# Reading an antibody interface on CutA, one substitution at a time

The difficulty with this site is that it is two surfaces in one. Much of it is helix lined with small alanines and glycines, which offer little to grip and reward close-fitting hydrophobic side chains. Scattered among them are glutamates and arginines, which want partners of opposite charge. A proline-containing loop completes the patch. A binder has to satisfy the charges without losing its fit against the small residues.

The target is the cation tolerance protein CutA from Betaproteobacteria, and the binder is an antibody Fv. Everything here is computed, not measured: structures come from a prediction model, and each effect is judged from how that model scored the interface. Whether any of these designs really binds is unknown.

Target, CutA: MSDSAAADTIIVLTNLPDREAALGLAQELVTRKLAACVNVLAAGTSVYRWRDKIETAQEVPVLVKTRAALYAEVEAAIIGRHPYELPEIIAVPVMRGLPEYLEWVVAETSISIG

Starting Fv, heavy chain then light chain: VH: QVQLQQSGADLVRPGASVKLSCTASGFPITIYVMHWVKQRPEQGLEWIGRIDAVTNFAKYAPKFQDKATLTADTSSNTAYLQLSSLTSEDTAVYYCGRGPSIDSWGQGTTLTVSS VL: DIVMTQSQKLMSTSVGDRVSITCKASQIVTNFVAWYQQKPGQSPKPLIYLASKRHTGVPDRFTGSGSGTDFTLTINNVQSDDLADYFCLQARKTPLTFGAGTKLELK

Backbone model:
Amino acid sequence: MSDSAAADTIIVLTNLPDREAALGLAQELVTRKLAACVNVLAAGTSVYRWRDKIETAQEVPVLVKTRAALYAEVEAAIIGRHPYELPEIIAVPVMRGLPEYLEWVVAETSISIG
Amino acid sequence: QVQLQQSGADLVRPGASVKLSCTASGFPITIYVMHWVKQRPEQGLEWIGRIDAVTNFAKYAPKFQDKATLTADTSSNTAYLQLSSLTSEDTAVYYCGRGPSIDSWGQGTTLTVSS
Amino acid sequence: DIVMTQSQKLMSTSVGDRVSITCKASQIVTNFVAWYQQKPGQSPKPLIYLASKRHTGVPDRFTGSGSGTDFTLTINNVQSDDLADYFCLQARKTPLTFGAGTKLELK
């Protein structure tokens, strides 16, 4: 499925160790217009292998709605604030969306240039 | 207008502690992580650490782990660098900067450690 | 620690020239490299972030390029005001690390 407006929009997924950290990141991204919206979800349990051990952690999932062109700035902001050495940061393309919502994402991530 | 205003030059004795300040204007320090950097002529620029003022989580370069303490006060919009057990090796210019890749620098604070 | 190597410590140039300053990372840093200009007695001035993006107010004769481990700051049409120290920073992994700098001077 290809829709040019939808292909420009991504969701960046990451996990923060607690809600305070997740809200701090969310406020940075929205204030800097690096994201139109950041969803801070309820805490969940992550299970993963790290250095040959199975680990379990409580983490707060974060969904970042933004444009593909801004991925590098979003990644930099997450890495620069994240307490982990290897933070989980992945992006998925938005295949389809409500056109007015996608336009809103573009508008809220665009800086007025004088 | 984004500006980072640092405390003035200081002359201190070996063995003492000092607390340097960096006050932000034009943005809240909760929005950007705050960095500290040391500069000496022969050593170049050395990253000391960064602090997230929302969580108070600080991360340090290993060589500064036992030398530096980073704190932040969101009500005064000020980041602090405390240096302990001062020696002549701590004589330097110290800069604050805002993250993630330091897009704004303070004017620098000259610290002189002299007996 | 990631070492950022600027192999040229001093470069001589003439006004109007094109100069390329290089920075090599000891590990992959993707595009998380910034470039700074510093003149004596002044704080560093940001030029480039994310390897290739200019900071606001930086003339377009300054360009950054590279990704991974090899990075270049190019100054086109060098002006006398461009004579300064230039250094790179990687912000991919802590500790953040700076190159030792490249001084640009007139022939």

Numbering runs sequentially along each chain, so it won't match the usual antibody schemes.

In the starting model, heavy-chain CDR-H1 and CDR-H2 covered much of the site. Heavy-chain D52 formed a salt bridge with the target's R81, heavy-chain R50 hydrogen-bonded to target backbone, and heavy-chain V54 and T55 sat against the target's E20. The light chain covered the helix around the target's A72, E73 and A76.

## The A76 helix, the R81 contacts and the edge near E85

Trial 1 combined heavy-chain S101H + light-chain F32I. The pair seemed to help predicted binding, and it became the incumbent. Light-chain F32 in CDR-L1 had packed against the target's E75, A76 and I79; I32 kept only A76. Heavy-chain Y32 also lost its hydrogen bond to the target's R32. Heavy-chain position 101, in CDR-H3, had no steady target contact before or after. The contacts therefore don't explain the gain, and the two substitutions can't be separated here.

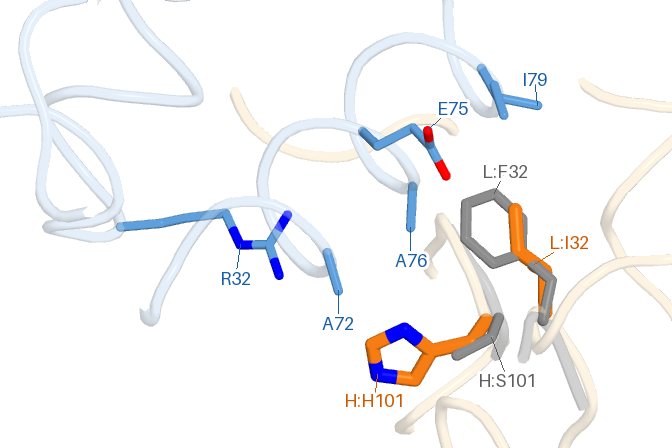
Light-chain F32I and heavy-chain S101H, with old side chains in gray, new ones in orange and target residues, including A76, E75 and R32, in blue. In every panel, a dashed line is a polar contact in that particular model; some don't hold up in repeat predictions, and the text doesn't count them.

Trial 2 took heavy-chain Y32F + D52N + F57I + K59G. With these on board, the binder's engagement with the target would likely be badly impaired, so the incumbent stayed. Y32 had packed on the target's R32, D52 had paired with R81, and both F57 and K59 had rested on P83. The model no longer gave a trustworthy docked arrangement, so no individual lost contact can be read off. One plausible contributor is that neutral asparagine cannot form a salt bridge with R81, but four changes came together.

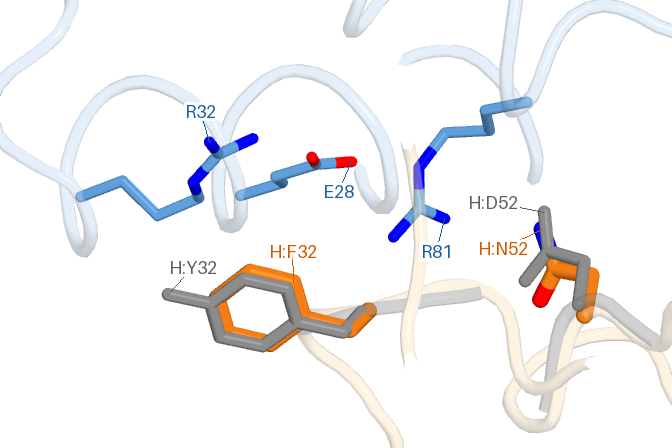
Heavy-chain D52N and Y32F, laid onto the earlier design's pose, near target residues E28, R32 and R81.

Trial 3 moved to CDR-L3 with light-chain A91S + K93R. After this pair, the binder was predicted to bind about as before, and the incumbent was kept. A91 had only grazed the target's I79, and S91 did the same. K93 had made marginal contact with the target's E85, which R93 did not steadily keep. Both substitutions were modest, and K93R preserved the positive charge; with so little contact at stake, a small effect is unsurprising.

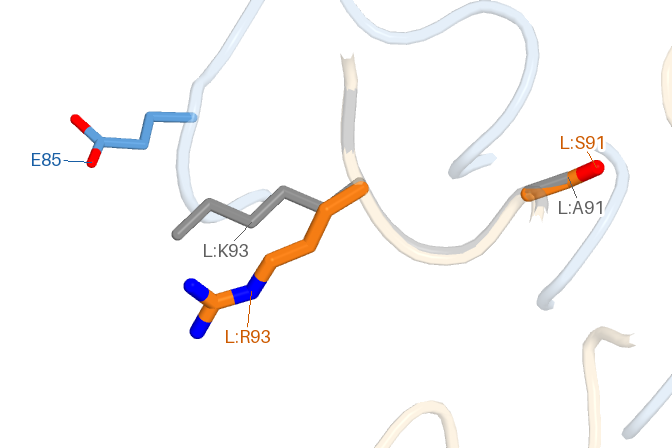
Light-chain A91S and K93R, with target residue E85 drawn.

Trial 4 paired heavy-chain H101S + light-chain K93R. With them, predicted binding weakened, and the incumbent held. H101S reversed one of the changes from trial 1, while K93R had just appeared in a pair with little effect. That points towards the loss of H101, though it doesn't prove it. Neither H101 nor S101 steadily touched the target, so any benefit of histidine there was not visible as a direct contact.

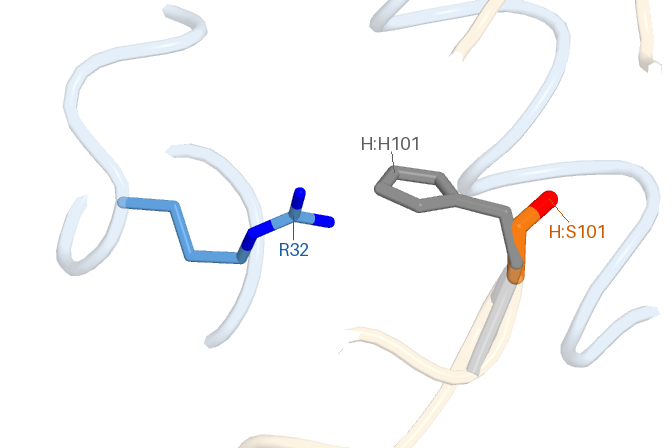
Heavy-chain H101S, with target residue R32 drawn.

## CDR-H1 and CDR-H2 around G80 and R81

Trial 5 brought in heavy-chain R50L + P100Y. The pair seemed to hurt predicted binding severely, and the incumbent was retained. R50, in CDR-H2, had used its side chain to hydrogen-bond to the backbone of the target's I79 and G80. Leucine has no polar group with which to do that. P100, in CDR-H3, had packed on the target's A76 and A77, where tyrosine is much larger. Either change could have contributed, and the model offered no reliable new pose to decide between them.

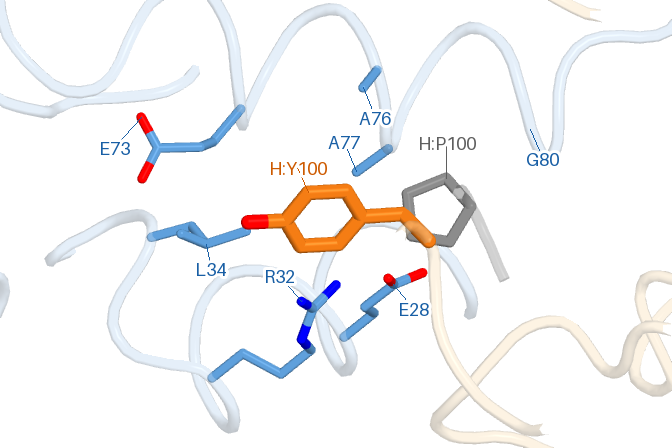
Heavy-chain P100Y, with target residues including R32, E73, A76, A77 and G80.

Trial 6 tested heavy-chain I31W + light-chain R92H. If the binder took on both, its engagement with the target would likely be greatly impaired; the incumbent stood. I31, in CDR-H1, had packed on the target's Q27, E28 and T31, while its backbone hydrogen-bonded to R81. Light-chain R92 had rested on the target's I79. Tryptophan is far bulkier than isoleucine and may not have fitted the same space, but the pairing leaves the histidine's share open.

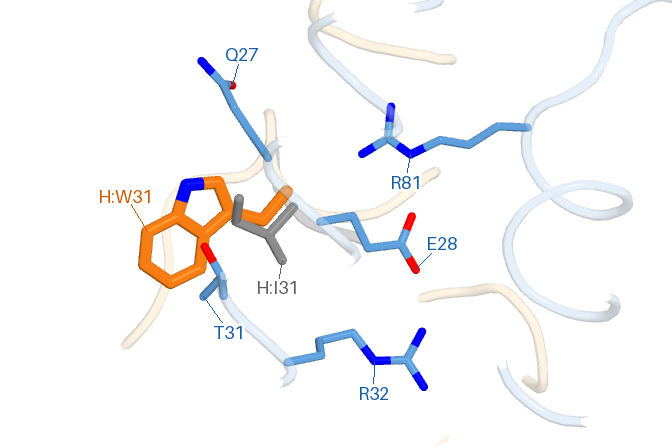
Heavy-chain I31W near target residues Q27, E28, T31, R32 and R81.

Trial 7 joined heavy-chain I102L + light-chain L96N. After these substitutions, the binder was predicted to bind more tightly, and the result became the new incumbent. Heavy-chain position 102 is in CDR-H3 and light-chain position 96 in CDR-L3. Neither steadily touched the target in either version. The gain must therefore have come from something the contacts don't show, and it belongs to the pair, not to either member.

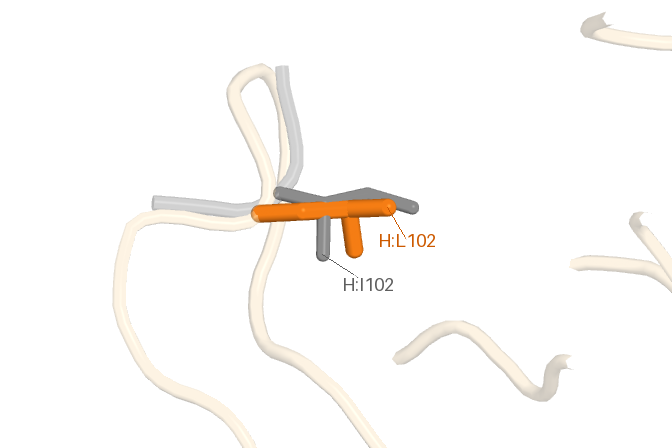
Heavy-chain I102L, with no target residue close enough to be drawn.

Trial 8 combined heavy-chain I31L + D52N with light-chain N31G + Y49F. With all four, predicted binding weakened drastically, and the incumbent was unchanged. I31 and D52 had held the same contacts described above, with the target's Q27, E28, T31 and R81. Light-chain N31 and Y49 had made only slight contact with the target's A72 and E73. Once more, asparagine removed the charge that had faced R81, a likely cost. Leucine is the same size as isoleucine, so bulk alone would not explain trouble at position 31.

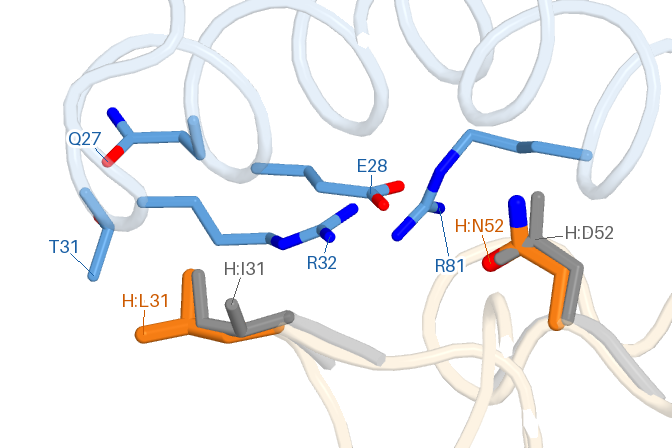
Heavy-chain I31L and D52N, laid onto the earlier design's pose, near target residues Q27, E28, T31, R32 and R81.

Trial 9 changed four heavy-chain positions: Y32E + V33Y + R50M + T55K. Together they seemed to hurt predicted binding very badly, leaving the incumbent in place. Y32 had packed on the target's R32, V33 on R81, and T55 on E20 and A21. R50 had reached the backbone of I79, G80 and H82. Methionine, like leucine before it, lacks arginine's charge and its hydrogen-bonding group, so losing R50 probably mattered. The model's placement of the variant was too uncertain to apportion the damage.

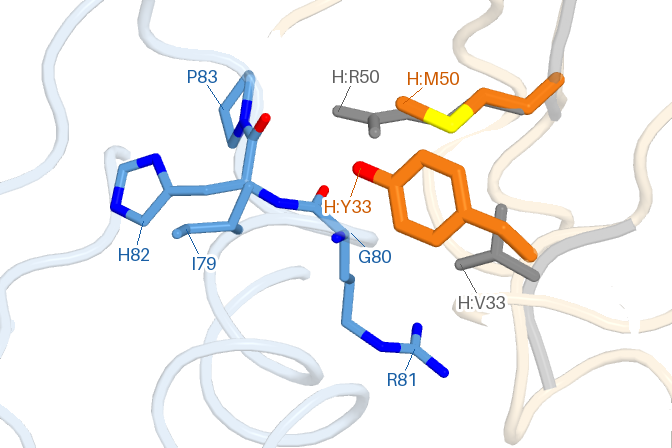
Heavy-chain R50M and V33Y, laid onto the earlier design's pose, near target residues I79, G80, R81, H82 and P83.

## CDR-H2 at E20, G24 and P83

Trial 10 kept to CDR-H2, with heavy-chain V54L + F57L. If the binder took on this pair, its engagement with the target would likely be severely impaired, so the incumbent remained. V54 had packed on the target's E20 and G24, and F57 on P83. Both replacements were hydrophobic, so greasiness alone was evidently not enough. Leucine is larger than valine and, unlike phenylalanine, not aromatic; a poorer fit at one or both positions is a reasonable guess.

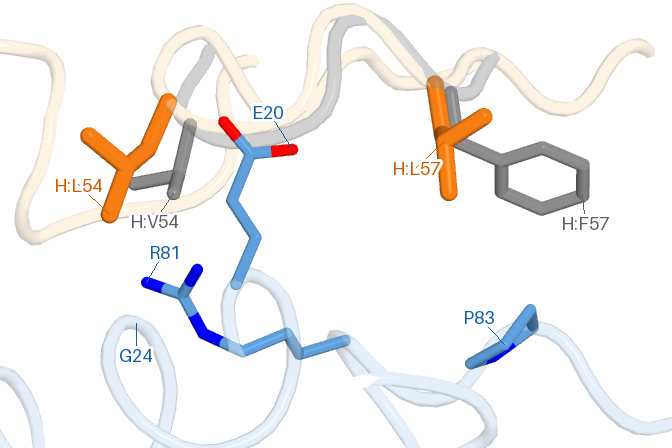
Heavy-chain V54L and F57L, laid onto the earlier design's pose, near target residues E20, G24, R81 and P83.

Trial 11 put together heavy-chain P28E + F57M + A58T and light-chain H55Y. After these changes, the binder was predicted to bind more tightly, and this version became the incumbent. M57 still packed on the target's P83, as F57 had, so a long, flexible hydrophobic side chain could evidently keep that contact in the model. The other three positions had no steady target contact before or after. Nothing isolates the source of the gain, and the preserved P83 contact doesn't account for it.

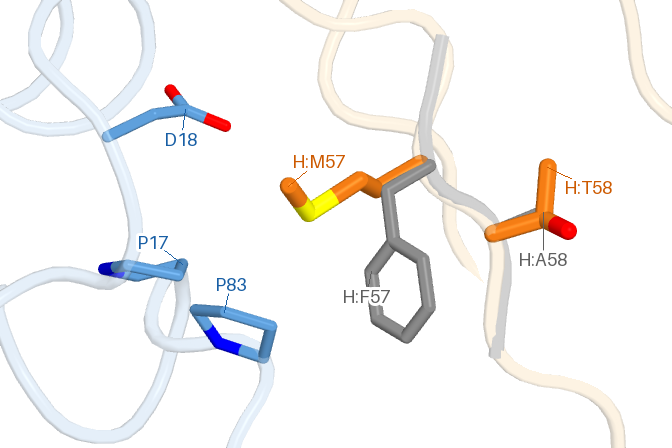
Heavy-chain F57M and A58T, with target residues P17, D18 and P83.

Trial 12 merged heavy-chain V54P + R98H with light-chain K53S + R92G. With these, predicted binding weakened enormously, and the incumbent was not replaced. V54 had packed on the target's E20 and G24, and light-chain R92 on I79. Light-chain K53 had formed a salt bridge with the target's E73, which uncharged serine cannot do. That is one likely cost among several; heavy-chain R98 had no steady target contact to lose.

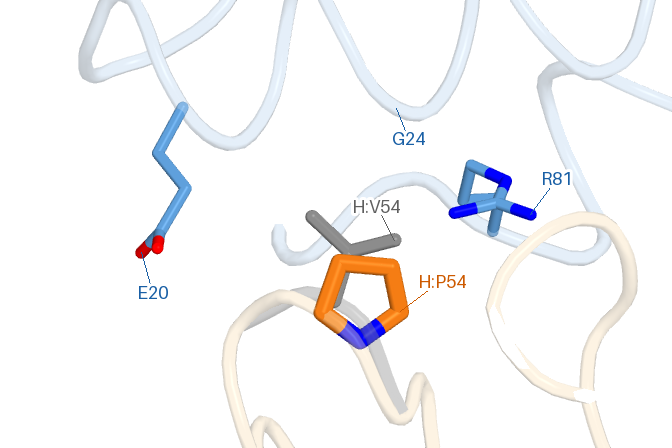
Heavy-chain V54P, laid onto the earlier design's pose, near target residues E20, G24 and R81.

## Back to R50, D52 and V33, and across to I79

Trial 13 assembled heavy-chain Y32H + R50S + D52E with light-chain I32M. The set seemed to hurt predicted binding profoundly, and the incumbent stayed. Serine is polar but short and uncharged, a poor stand-in for R50. D52E is more instructive: glutamate keeps the negative charge that paired with the target's R81 but is longer, so charge alone may not suffice there. The companion changes keep that tentative.

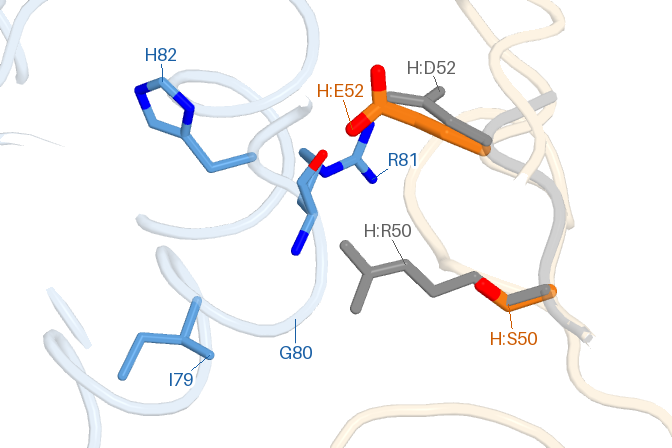
Heavy-chain D52E and R50S, laid onto the earlier design's pose, near target residues I79, G80, R81 and H82.

Trial 14 united heavy-chain T30G + R50Q + V54H with light-chain L50F. If the binder adopted all four, its engagement with the target would likely be heavily impaired; the incumbent was kept. Glutamine can still hydrogen-bond but has no charge, which may be why it could not replace R50. T30 had met R81 through its backbone, V54 had packed on E20 and G24, and light-chain L50 on the target's A72 and E73. Any of these could also have suffered.

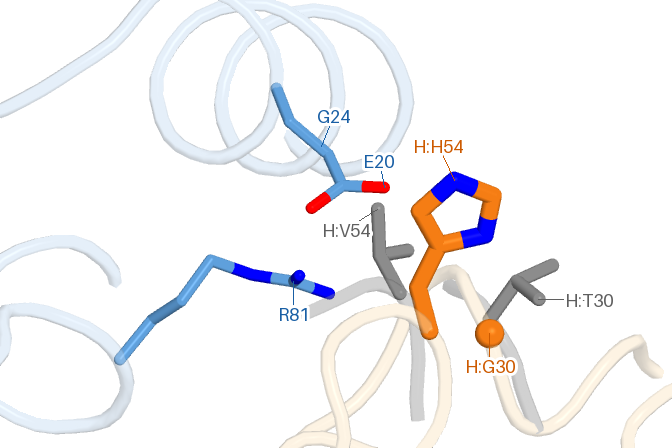
Heavy-chain V54H and T30G, laid onto the earlier design's pose, near target residues E20, G24 and R81.

Trial 15 returned to CDR-L3 with light-chain A91S + R92Y. After the pair, the binder was predicted to bind about as before, so the incumbent was not displaced. Y92 packed on the target's I79 just as R92 had, and S91 still only brushed it. Tyrosine's aromatic ring probably offered enough surface to stand in for arginine, whose charge seemed dispensable here.

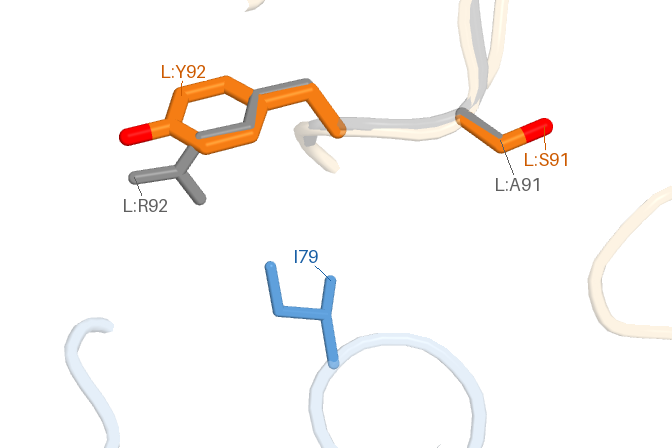
Light-chain R92Y and A91S, with target residue I79.

Trial 16 coupled heavy-chain V33W + light-chain T56N. With both, predicted binding weakened dramatically, and the incumbent survived. V33 had packed on the target's R81, whereas light-chain T56 had touched nothing steadily. Suspicion therefore falls on tryptophan, which is much larger than valine, although the pair was never split.

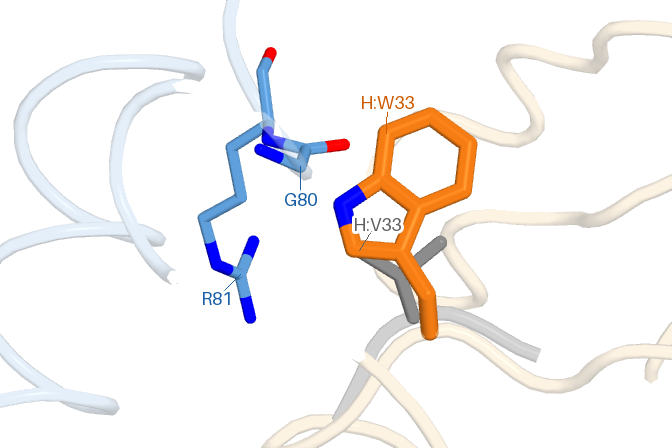
Heavy-chain V33W near target residues G80 and R81.

The best design overall was the one from trial 11, predicted to bind far more tightly than the start. It carried heavy-chain P28E, F57M, A58T, S101H and I102L, plus light-chain F32I, H55Y and L96N.

Final Fv, heavy chain then light chain: VH: QVQLQQSGADLVRPGASVKLSCTASGFEITIYVMHWVKQRPEQGLEWIGRIDAVTNMTKYAPKFQDKATLTADTSSNTAYLQLSSLTSEDTAVYYCGRGPHLDSWGQGTTLTVSS VL: DIVMTQSQKLMSTSVGDRVSITCKASQIVTNIVAWYQQKPGQSPKPLIYLASKRYTGVPDRFTGSGSGTDFTLTINNVQSDDLADYFCLQARKTPNTFGAGTKLELK

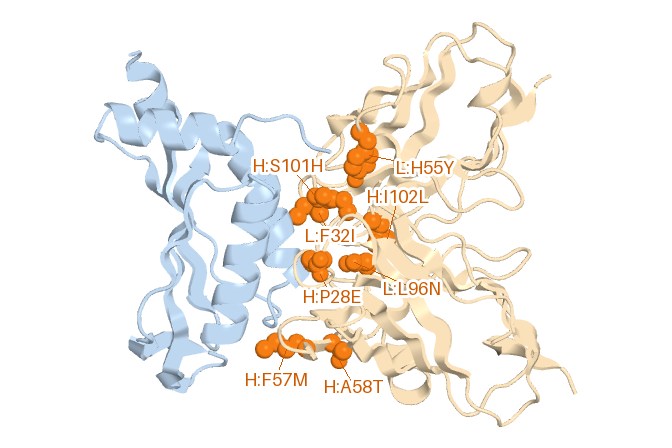
The whole final complex, with the target in pale blue, the binder in pale orange and the side chains that differ from the start shown as orange spheres.

## What this target wants from a binder

The predictions favor keeping the heavy-chain core of CDR-H1 and CDR-H2 nearly intact. Position 50 wants arginine: leucine, methionine, serine and glutamine all appeared in sets that fared far worse, and none carries its positive charge. Position 52 wants a short acid opposite the target's R81, since sets with asparagine or glutamate both failed to hold up. Small, branched valine is favored at 33 and 54, and isoleucine at 31. These lessons stay provisional, because every such substitution had company.

Heavy-chain 57 needs a hydrophobic side chain against P83. Methionine was accepted within a winning set, while isoleucine and leucine appeared only in losing ones. On the light chain, K53 suits the target's E73, isoleucine at 32 suits A76, and position 92 can be arginine or tyrosine against I79.

What the predictions advise against is adding bulk beside R81, removing charges that have partners, or altering several core contacts at once. The predicted improvements came largely from sets rich in positions with little or no direct contact, including heavy-chain 101 and 102. Those are sensible places to explore, even though the contacts don't say why they helped.